# Antibody Fv designs against a Bacillota helix-turn-helix protein

Target, a helix-turn-helix protein from Bacillota: MIQERKVHENVELIRVAKGVTKKYIADKLGLSLQGYRHIGNGAVSLDVERLKIIADALGEDVKIFFKSELTDEVINRINNSIHNK

Starting Fv, with heavy (HC) and light (LC) chains each numbered sequentially: VH: EVQLQESGPSLVKPSQTLSLTCSVTGDSDLDDRRSWIRKFPGNKLEYMGYIYGNVITYYHPSLKSRISITRDTSKNQHYLQLSSVTTEDTATYYCANENPTYWGEGTLVTVSA VL: DIVLTQSPATLSVTPGDSVSLSCRASQSIGEDIHWYQQKSHESPRLLIKYSNELQSGIPSRFSGSGSGTDFTLSINSVETEDFGMYFCQQLFIRPYTFGGGTKLEIK

Predicted starting complex, target first:
Amino acid sequence: MIQERKVHENVELIRVAKGVTKKYIADKLGLSLQGYRHIGNGAVSLDVERLKIIADALGEDVKIFFKSELTDEVINRINNSIHNK
Amino acid sequence: EVQLQESGPSLVKPSQTLSLTCSVTGDSDLDDRRSWIRKFPGNKLEYMGYIYGNVITYYHPSLKSRISITRDTSKNQHYLQLSSVTTEDTATYYCANENPTYWGEGTLVTVSA
Amino acid sequence: DIVLTQSPATLSVTPGDSVSLSCRASQSIGEDIHWYQQKSHESPRLLIKYSNELQSGIPSRFSGSGSGTDFTLSINSVETEDFGMYFCQQLFIRPYTFGGGTKLEIK
């Protein structure tokens, strides 16, 4: 059984899969690098308005972060693109 | 303090597979990225690739047909396999974590007949 | 691939001098650049993150600046332990690339 991940965990997986830096996301959010690190590791709550900005910055529909199955589908697409090209 | 150490053979014959192990001690709270970098003779550095969260891998395009990066979280180790080596793969190999923040000591691998 | 051009290739100085090392990117990379020091027979050591963030444990005589394509590592009052190689690395777009290095040597 695949365990459902928290939203911030799915965000970090997509960020890394796309090669996007924490600094870039922090800048898009108007936060310091440390401010984003706390969101990414779950020490600070990730509100919906910030999630929308993150989704836009990552070029994904916000809905994928709410379901690990959808997140995994995006990761698989990215991995296949990197390894097949 | 975080310490990384490479281990594996220092001499590999052409066409064989180069296999290295990185052992990490000291801290498990770091970013979940584990990577390999190599330094060629003449001081040219190449970021070979990484594994993140046991799921996400990235490989340098020039290597992606020959490289595999894996990890064993329970041993706090990550591994490099580079197949079909040639003398052009002679380099000092470093393991690292993050982007990188911490580098291993490096191990010279010579590919020679 | 993004090419990082470091200059000068070699910089000869006397301890106590202040120096600046240049790294120029072939396209804009924002502030996504790290600086490393590598002394003889040692592994690289991270000095500066994201253009201007000093890594923990690095002396304050090191500083970094720049955005876009032109970046500078500055060393205020070089000490004898500072001699060695300095590399920049971009983390903006994969493959992540390094500059060719600047050798800081004693005059």

All structures and binding outcomes here are computed predictions rather than measurements.

## CDR-H2 and the light-chain loops

Q: Step 1 is HC V55→P / LC E53→D / LC L91→Y. The original residues graze target I75 and N79, L33, and T21, respectively. Is this a better binder than the starting design?

A: No, it is predicted to be far poorer, with no reliable binding position. Such faint contacts do not explain the loss, and the starting design remains the current lead.

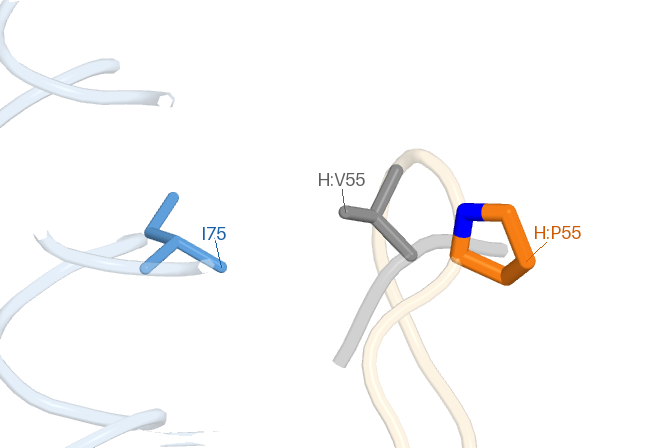
HC V55→P near target I75, overlaid on the earlier pose, with the old side chain gray, the new one orange and target residues blue. The close-ups each come from a single predicted structure, whose polar contacts are dashed; some don't hold up in repeat predictions, and the text doesn't count them.

Q: Step 2 is HC Y58→F / LC D32→F. HC Y58 has no lasting contact, and LC D32 brushes target T21 and K23. Would you expect this to destabilise the complex?

A: Yes, the prediction is much worse, and no clear pose emerges. Phenylalanine may be too bulky and nonpolar beside target T21 and K23.

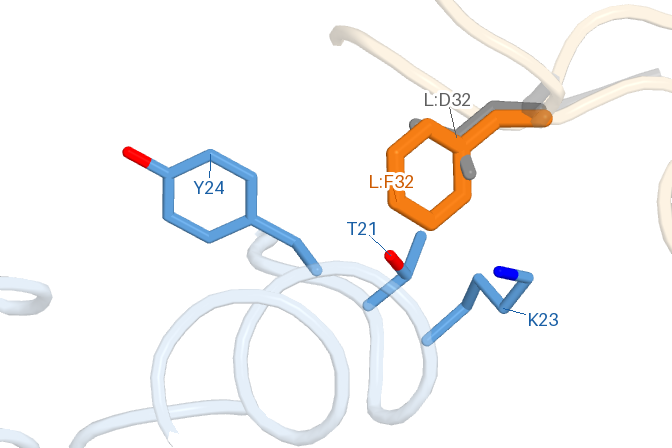
LC D32→F near target T21, K23 and Y24, overlaid on the earlier pose.

Q: Step 3 is HC Y52→F / HC Y58→N / LC R94→K. HC Y52 rests on target L13 and V16, HC Y58 has no regular partner, and LC R94 hydrogen-bonds to the target A17 backbone. Does binding get better or worse?

A: Worse; predicted binding drops steeply and the placement becomes uncertain. Even conservative substitutions remove polar groups or shorten reach, but none can be singled out here.

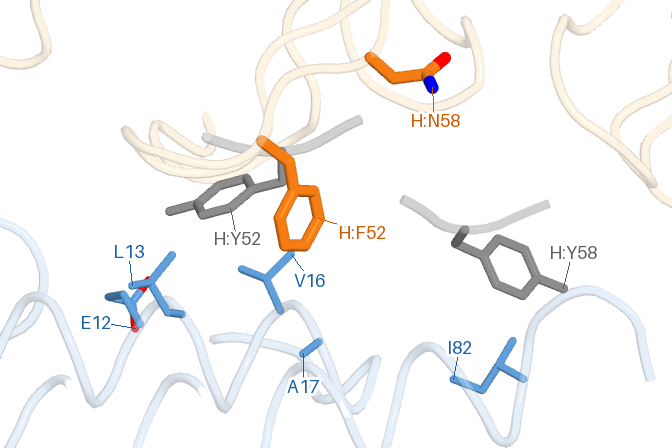
HC Y52→F / HC Y58→N with target L13, V16 and I82.

Q: Step 4 is LC L91→M / LC F92→Y / LC R94→P. The first two lightly touch target T21 and G19, respectively, and the arginine bonds to the target A17 backbone. Does the Fv bind more or less avidly?

A: Far less avidly, the prediction suggests, with no dependable pose. Proline restricts the backbone and may distort CDR-L3, although its neighbours change too.

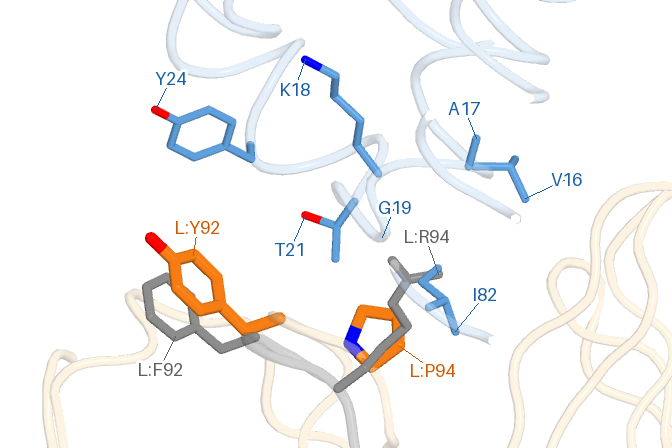
LC R94→P / LC F92→Y near target A17, G19 and Y24, overlaid on the earlier pose.

## The contacts around target V16 and K22

Q: Step 5 is HC Y50→R / HC I56→V. HC Y50 lies against target V16 and hydrogen-bonds to its backbone, while HC I56 covers target L13, V16 and A17. Would the binder become poorer?

A: Yes, it is predicted to be poorer, and its position is unresolved. A flexible, charged arginine probably replaces the ring badly on this hydrophobic helix face.

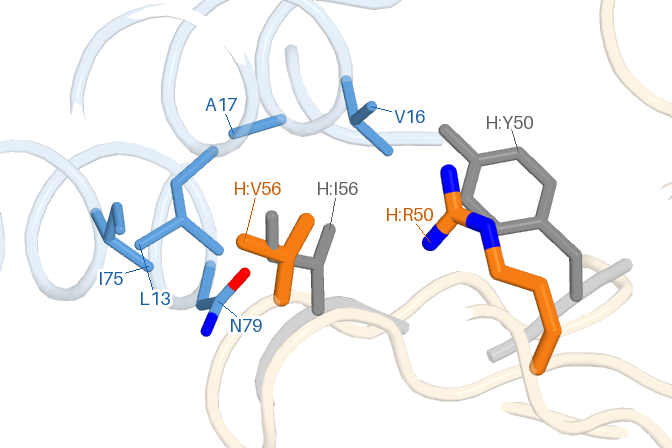
HC I56→V / HC Y50→R with target L13, V16 and A17.

Q: Step 6 is HC Y59→T / LC R94→K. The tyrosine makes no persistent contact, and the arginine bonds to the target A17 backbone. Is this better than the current lead?

A: No, it is computed to be much poorer and finds no firm pose. Both variants with LC K94 fare badly, which casts suspicion on lysine without isolating it.

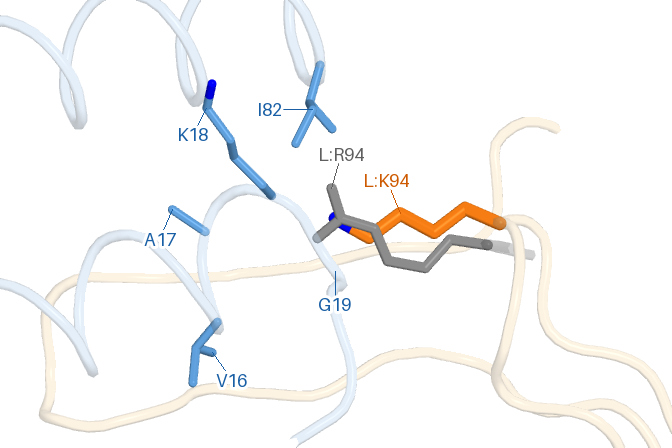
LC R94→K near target V16, A17 and G19, overlaid on the earlier pose.

Q: Step 7 is HC Y50→R / LC L91→R. The tyrosine packs and hydrogen-bonds at target V16, and the leucine skims target T21. Would this destabilise the complex?

A: Yes, the prediction is far worse, without a trustworthy pose. Besides losing the ring, the Fv adds positive charge facing a site rich in lysine and arginine, which may repel it.

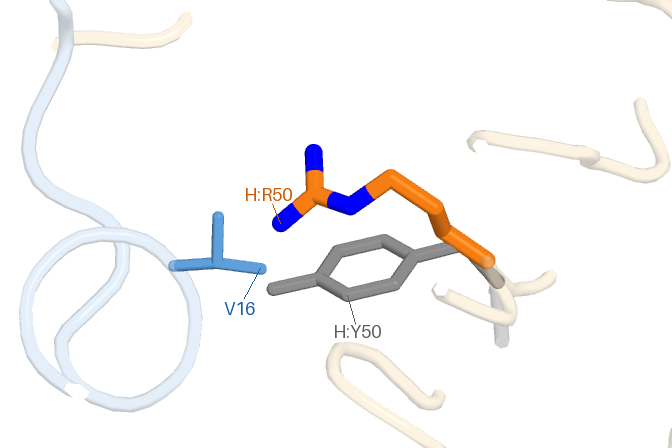
HC Y50→R beside target V16, overlaid on the earlier pose.

Q: Step 8 is HC D31→Q / LC D32→P. HC D31 forms a salt bridge with target K22, and LC D32 grazes target T21 and K23. Is binding better or worse?

A: Worse; predicted binding drops and the pose is uncertain. Both substitutions remove acids near target lysines, and proline may also strain CDR-L1, so the cause stays open.

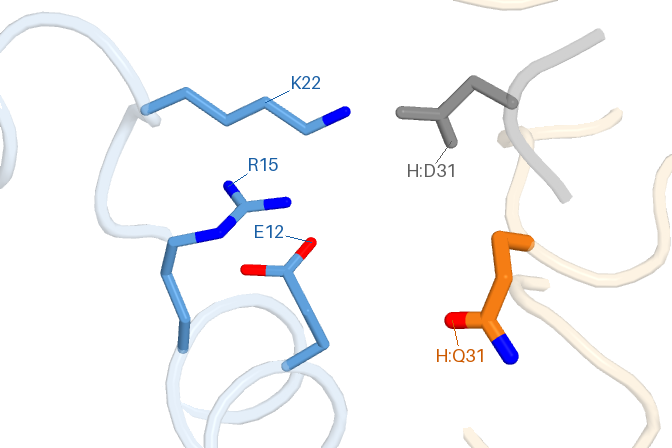
HC D31→Q near target E12, R15 and K22, overlaid on the earlier pose.

Q: Step 9 is HC Y50→F / HC I56→K / HC T57→W. HC Y50 bonds to the target V16 backbone, HC I56 covers target L13, V16 and A17, and HC T57 brushes target N79 and H83. Is binding more or less avid?

A: Much less avid in the prediction, with no settled placement. Losing the hydroxyl, putting charge on a hydrophobic patch and adding a large ring could each contribute.

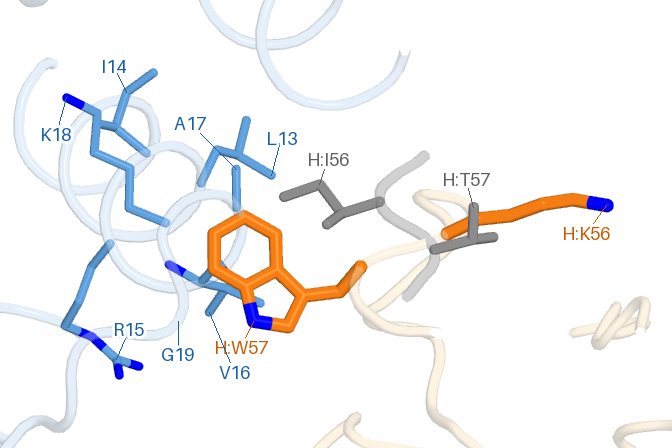
HC T57→W / HC I56→K near target L13, V16 and A17, overlaid on the earlier pose.

Q: Step 10 is HC I56→V / HC T57→I. HC I56 sits on target L13, V16 and A17, and HC T57 just reaches target N79 and H83. Would the binder become poorer?

A: No, it is predicted to be far better, and becomes the current lead. HC V56 keeps the old contacts and adds target I75, while HC I57 still only grazes target N79 and H83. LC R94 gains a hydrogen bond to the target V16 backbone.

The pair may seat CDR-H2 more snugly between the target helices. Valine also appears in step 5, so it does not guarantee a gain.

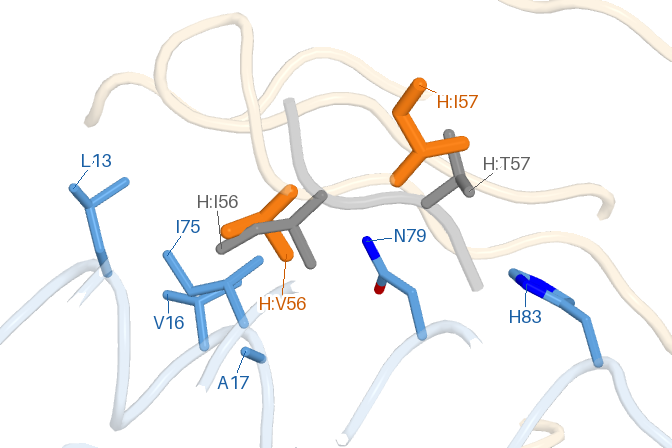
HC I56→V / HC T57→I with target L13, V16, A17, I75, N79 and H83.

## CDR-H1, CDR-L3 and the target's G19–T21 loop

Q: Step 11 is LC E31→D / LC D32→Y / LC R94→P. The acids graze target K23 and T21, respectively. The arginine bonds to the backbone of target V16 and A17 and lies against G19. Is this better than the current lead?

A: No, it is predicted to be far poorer, and the pose shifts. LC D31 has no steady partner, LC Y32 brushes target G19, and LC P94 meets target I82.

HC Y52 gains a hydrogen bond to target E12 and HC I57 reaches target A17, but HC D31 loses target K22 and HC V56 leaves target L13. The ring or the proline may push the Fv out of register.

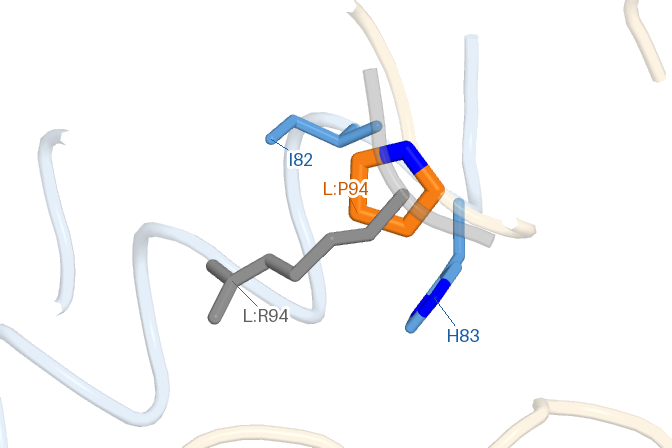
LC R94→P near target I82 and H83, with the old binder overlaid on the new pose.

Q: Step 12 is HC D31→R / HC N54→L / LC R94→L. HC D31 pairs with target K22, HC N54 has no lasting contact, and LC R94 engages target V16, A17 and G19. Would this destabilise the complex?

A: No, predicted stability stays about the same, so the current lead stands. HC R31 only grazes target N41, HC L54 finds no partner, and LC L94 keeps just the packing on target G19.

LC D32 now hydrogen-bonds to target T21, and LC Y96 to the target G19 backbone. These gains may offset the lost bonds and reduced CDR-H2 packing on target E12 and L13. Neither HC D31 nor LC R94 appears indispensable.

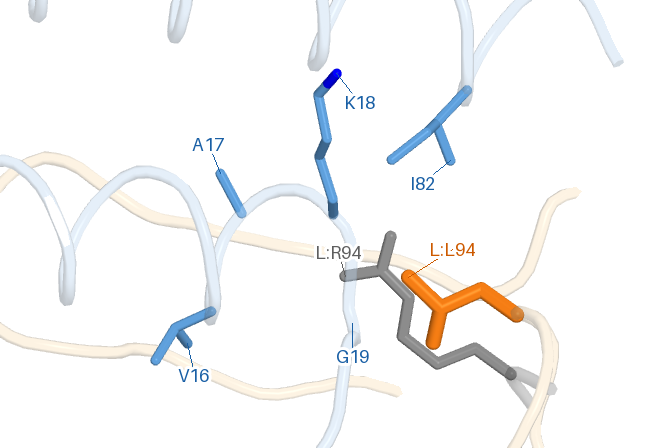
LC R94→L with target V16, A17 and G19.

Q: Step 13 is HC D31→T / HC E98→P. The aspartate pairs with target K22, and the glutamate skims target R37. Is binding better or worse?

A: Much worse, by prediction, with no reliable pose. Since step 12 tolerates losing the salt bridge, proline in CDR-H3 is the likelier cause, though this is unproven.

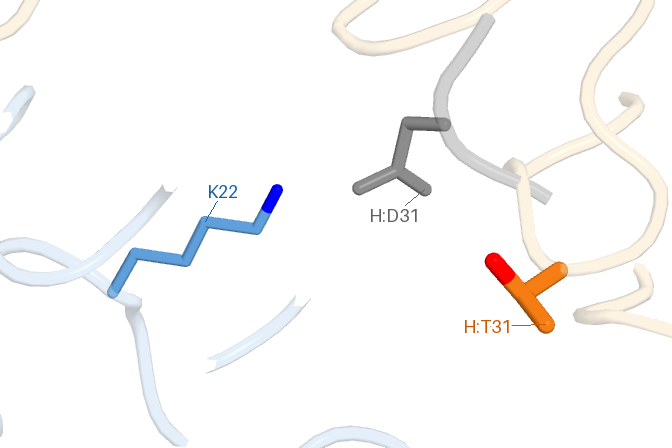
HC D31→T beside target K22, overlaid on the earlier pose.

Q: Step 14 is HC R33→H / HC Y52→G. The arginine sits near the like-charged target R15, and the tyrosine covers target E12, L13 and V16. Is binding more or less avid?

A: Predicted binding is far less avid, and the placement is unclear. Glycine strips away a broad packing surface, probably outweighing any relief from repulsion.

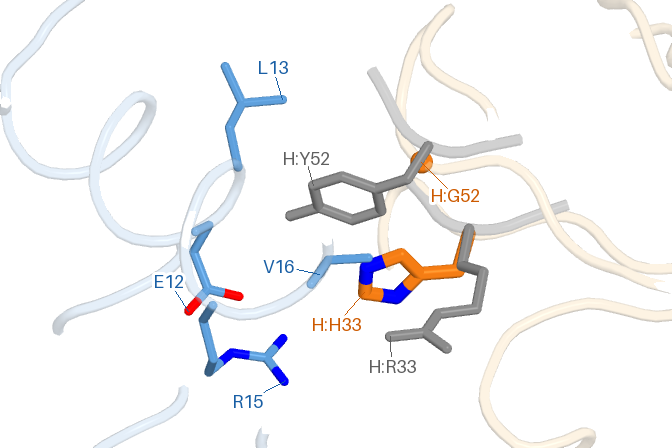
HC Y52→G / HC R33→H near target E12, L13, R15 and V16, overlaid on the earlier pose.

Q: Step 15 is LC D32→Q / LC R94→L. The aspartate brushes target T21, while the arginine bonds to the backbone of target V16 and A17 and touches G19. Would the binder become poorer?

A: No, it is predicted to be better, and takes over as the current lead. LC Q32 packs against target T21 and hydrogen-bonds to it. LC L94 rests on target G19, where LC Y96 adds packing and a backbone hydrogen bond. LC E31, however, nears the like-charged target D27.

Similar loop contacts appear in step 12, suggesting that leucine lets the light chain settle closer. Glutamine's longer reach may also help.

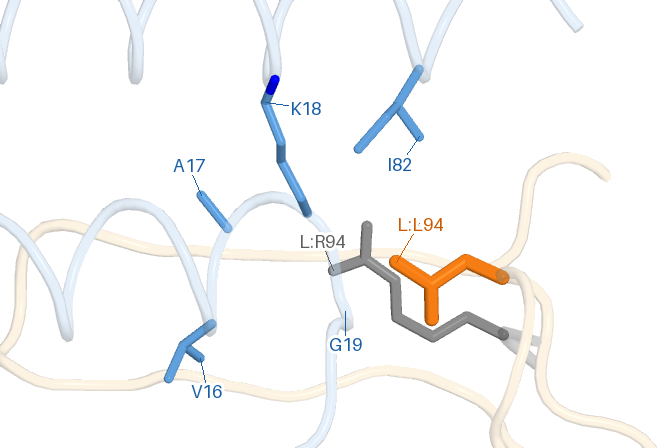
LC R94→L with target V16, A17, K18 and G19.

## The flanks of the interface

Q: Step 16 is HC Y58→F / LC F92→L. The tyrosine now lies against target I82, and the phenylalanine has no regular partner. Is this better than the current lead?

A: No, they are predicted to be on par, and neither substitution is kept. HC F58 still meets target I82, and LC L92 grazes target G19. The hydroxyl seems dispensable, which points toward LC D32→F as the problem in step 2, albeit in a different background.

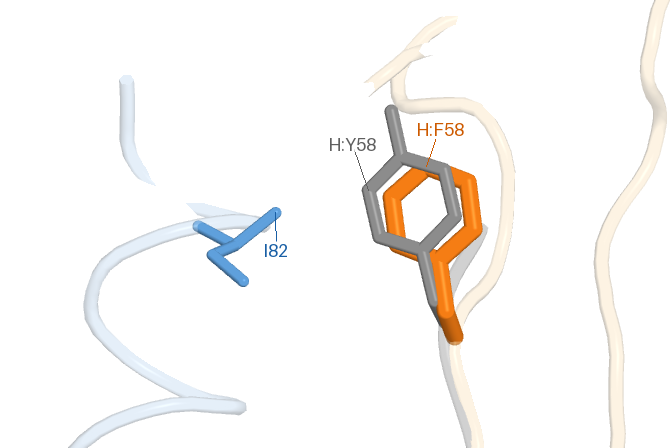
HC Y58→F beside target I82.

Q: Step 17 is HC V55→D / LC Y50→W. The valine touches target L13, and the tyrosine lies across target T21, K23 and L33. Would this destabilise the complex?

A: Yes, the prediction is far worse. HC D55 leaves target L13, LC W50 keeps target T21 and K23 but loses L33, and HC V56 loses target I75. Aspartate probably suits the hydrophobic patch poorly, and the larger ring may also fit less well.

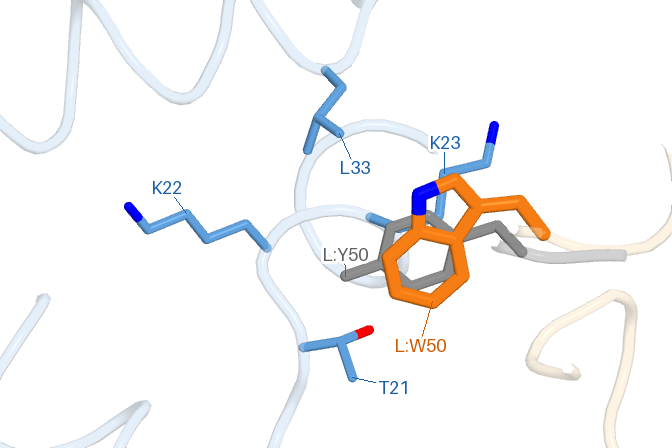
LC Y50→W with target T21, K23 and L33.

Q: Step 18 is HC G53→D / HC N99→E / LC E31→D. The glycine has no steady contact, the asparagine grazes target T21, and the glutamate lies against target K23 and near D27. Is binding better or worse?

A: Better; predicted binding improves, and this becomes the current lead. HC E99 forms salt bridges with target K22 and R37. LC D31 pairs with target K23, though it remains near D27, and HC D53 only brushes target L13. The unchanged HC D32 gains a salt bridge to target R15.

Better matching of the target's positive charges is the likely reason, but no single substitution can take the credit.

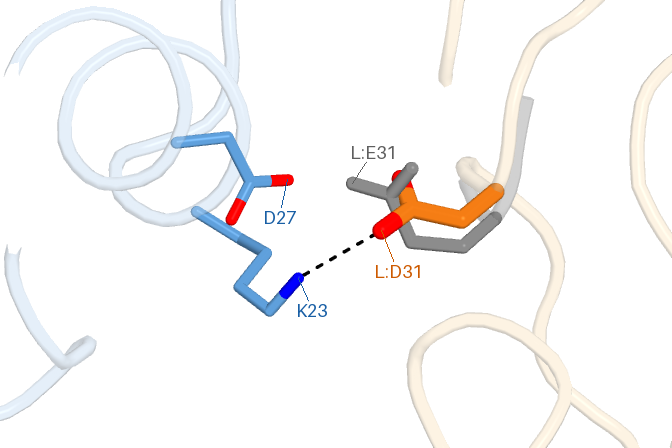
LC E31→D with target K23 and D27.

## The whole interface

The best design comes from step 18 and is predicted to bind far better than the start, with a confidently modelled interface. It carries HC G53→D / I56→V / T57→I / N99→E and LC E31→D / D32→Q / R94→L.

Final sequences: VH: EVQLQESGPSLVKPSQTLSLTCSVTGDSDLDDRRSWIRKFPGNKLEYMGYIYDNVVIYYHPSLKSRISITRDTSKNQHYLQLSSVTTEDTATYYCANEEPTYWGEGTLVTVSA VL: DIVLTQSPATLSVTPGDSVSLSCRASQSIGDQIHWYQQKSHESPRLLIKYSNELQSGIPSRFSGSGSGTDFTLSINSVETEDFGMYFCQQLFILPYTFGGGTKLEIK

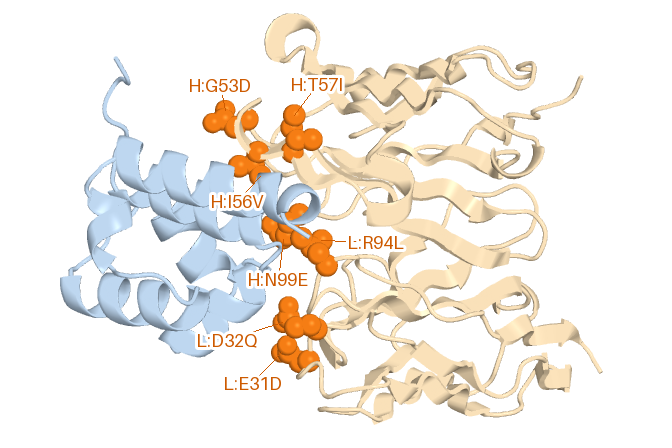
The final complex, with the target pale blue, the binder pale orange and side chains that differ from the start as orange spheres.

The predictions favor hydrophobic cover for target L13, V16, A17 and I75: tyrosines at HC 50 and 52 and valines at HC 55 and 56, with isoleucine alongside at HC 57. HC Y50 also bonds to the target V16 backbone.

At the target's G19–T21 loop, they favor leucine at LC 94, tyrosines at LC 50 and 96, and a hydrogen-bonding side chain such as glutamine at LC 32. Around this core they favor acids: HC D32 for target R15, HC E99 for target K22 and R37, and LC D31 and E53 for target K23.

They disfavor charged residues at HC 50, 55 and 56, losing the ring at HC 52, aromatics at LC 32, lysine at LC 94 and the loop prolines tried. Because every step combines substitutions, these warnings remain inferences.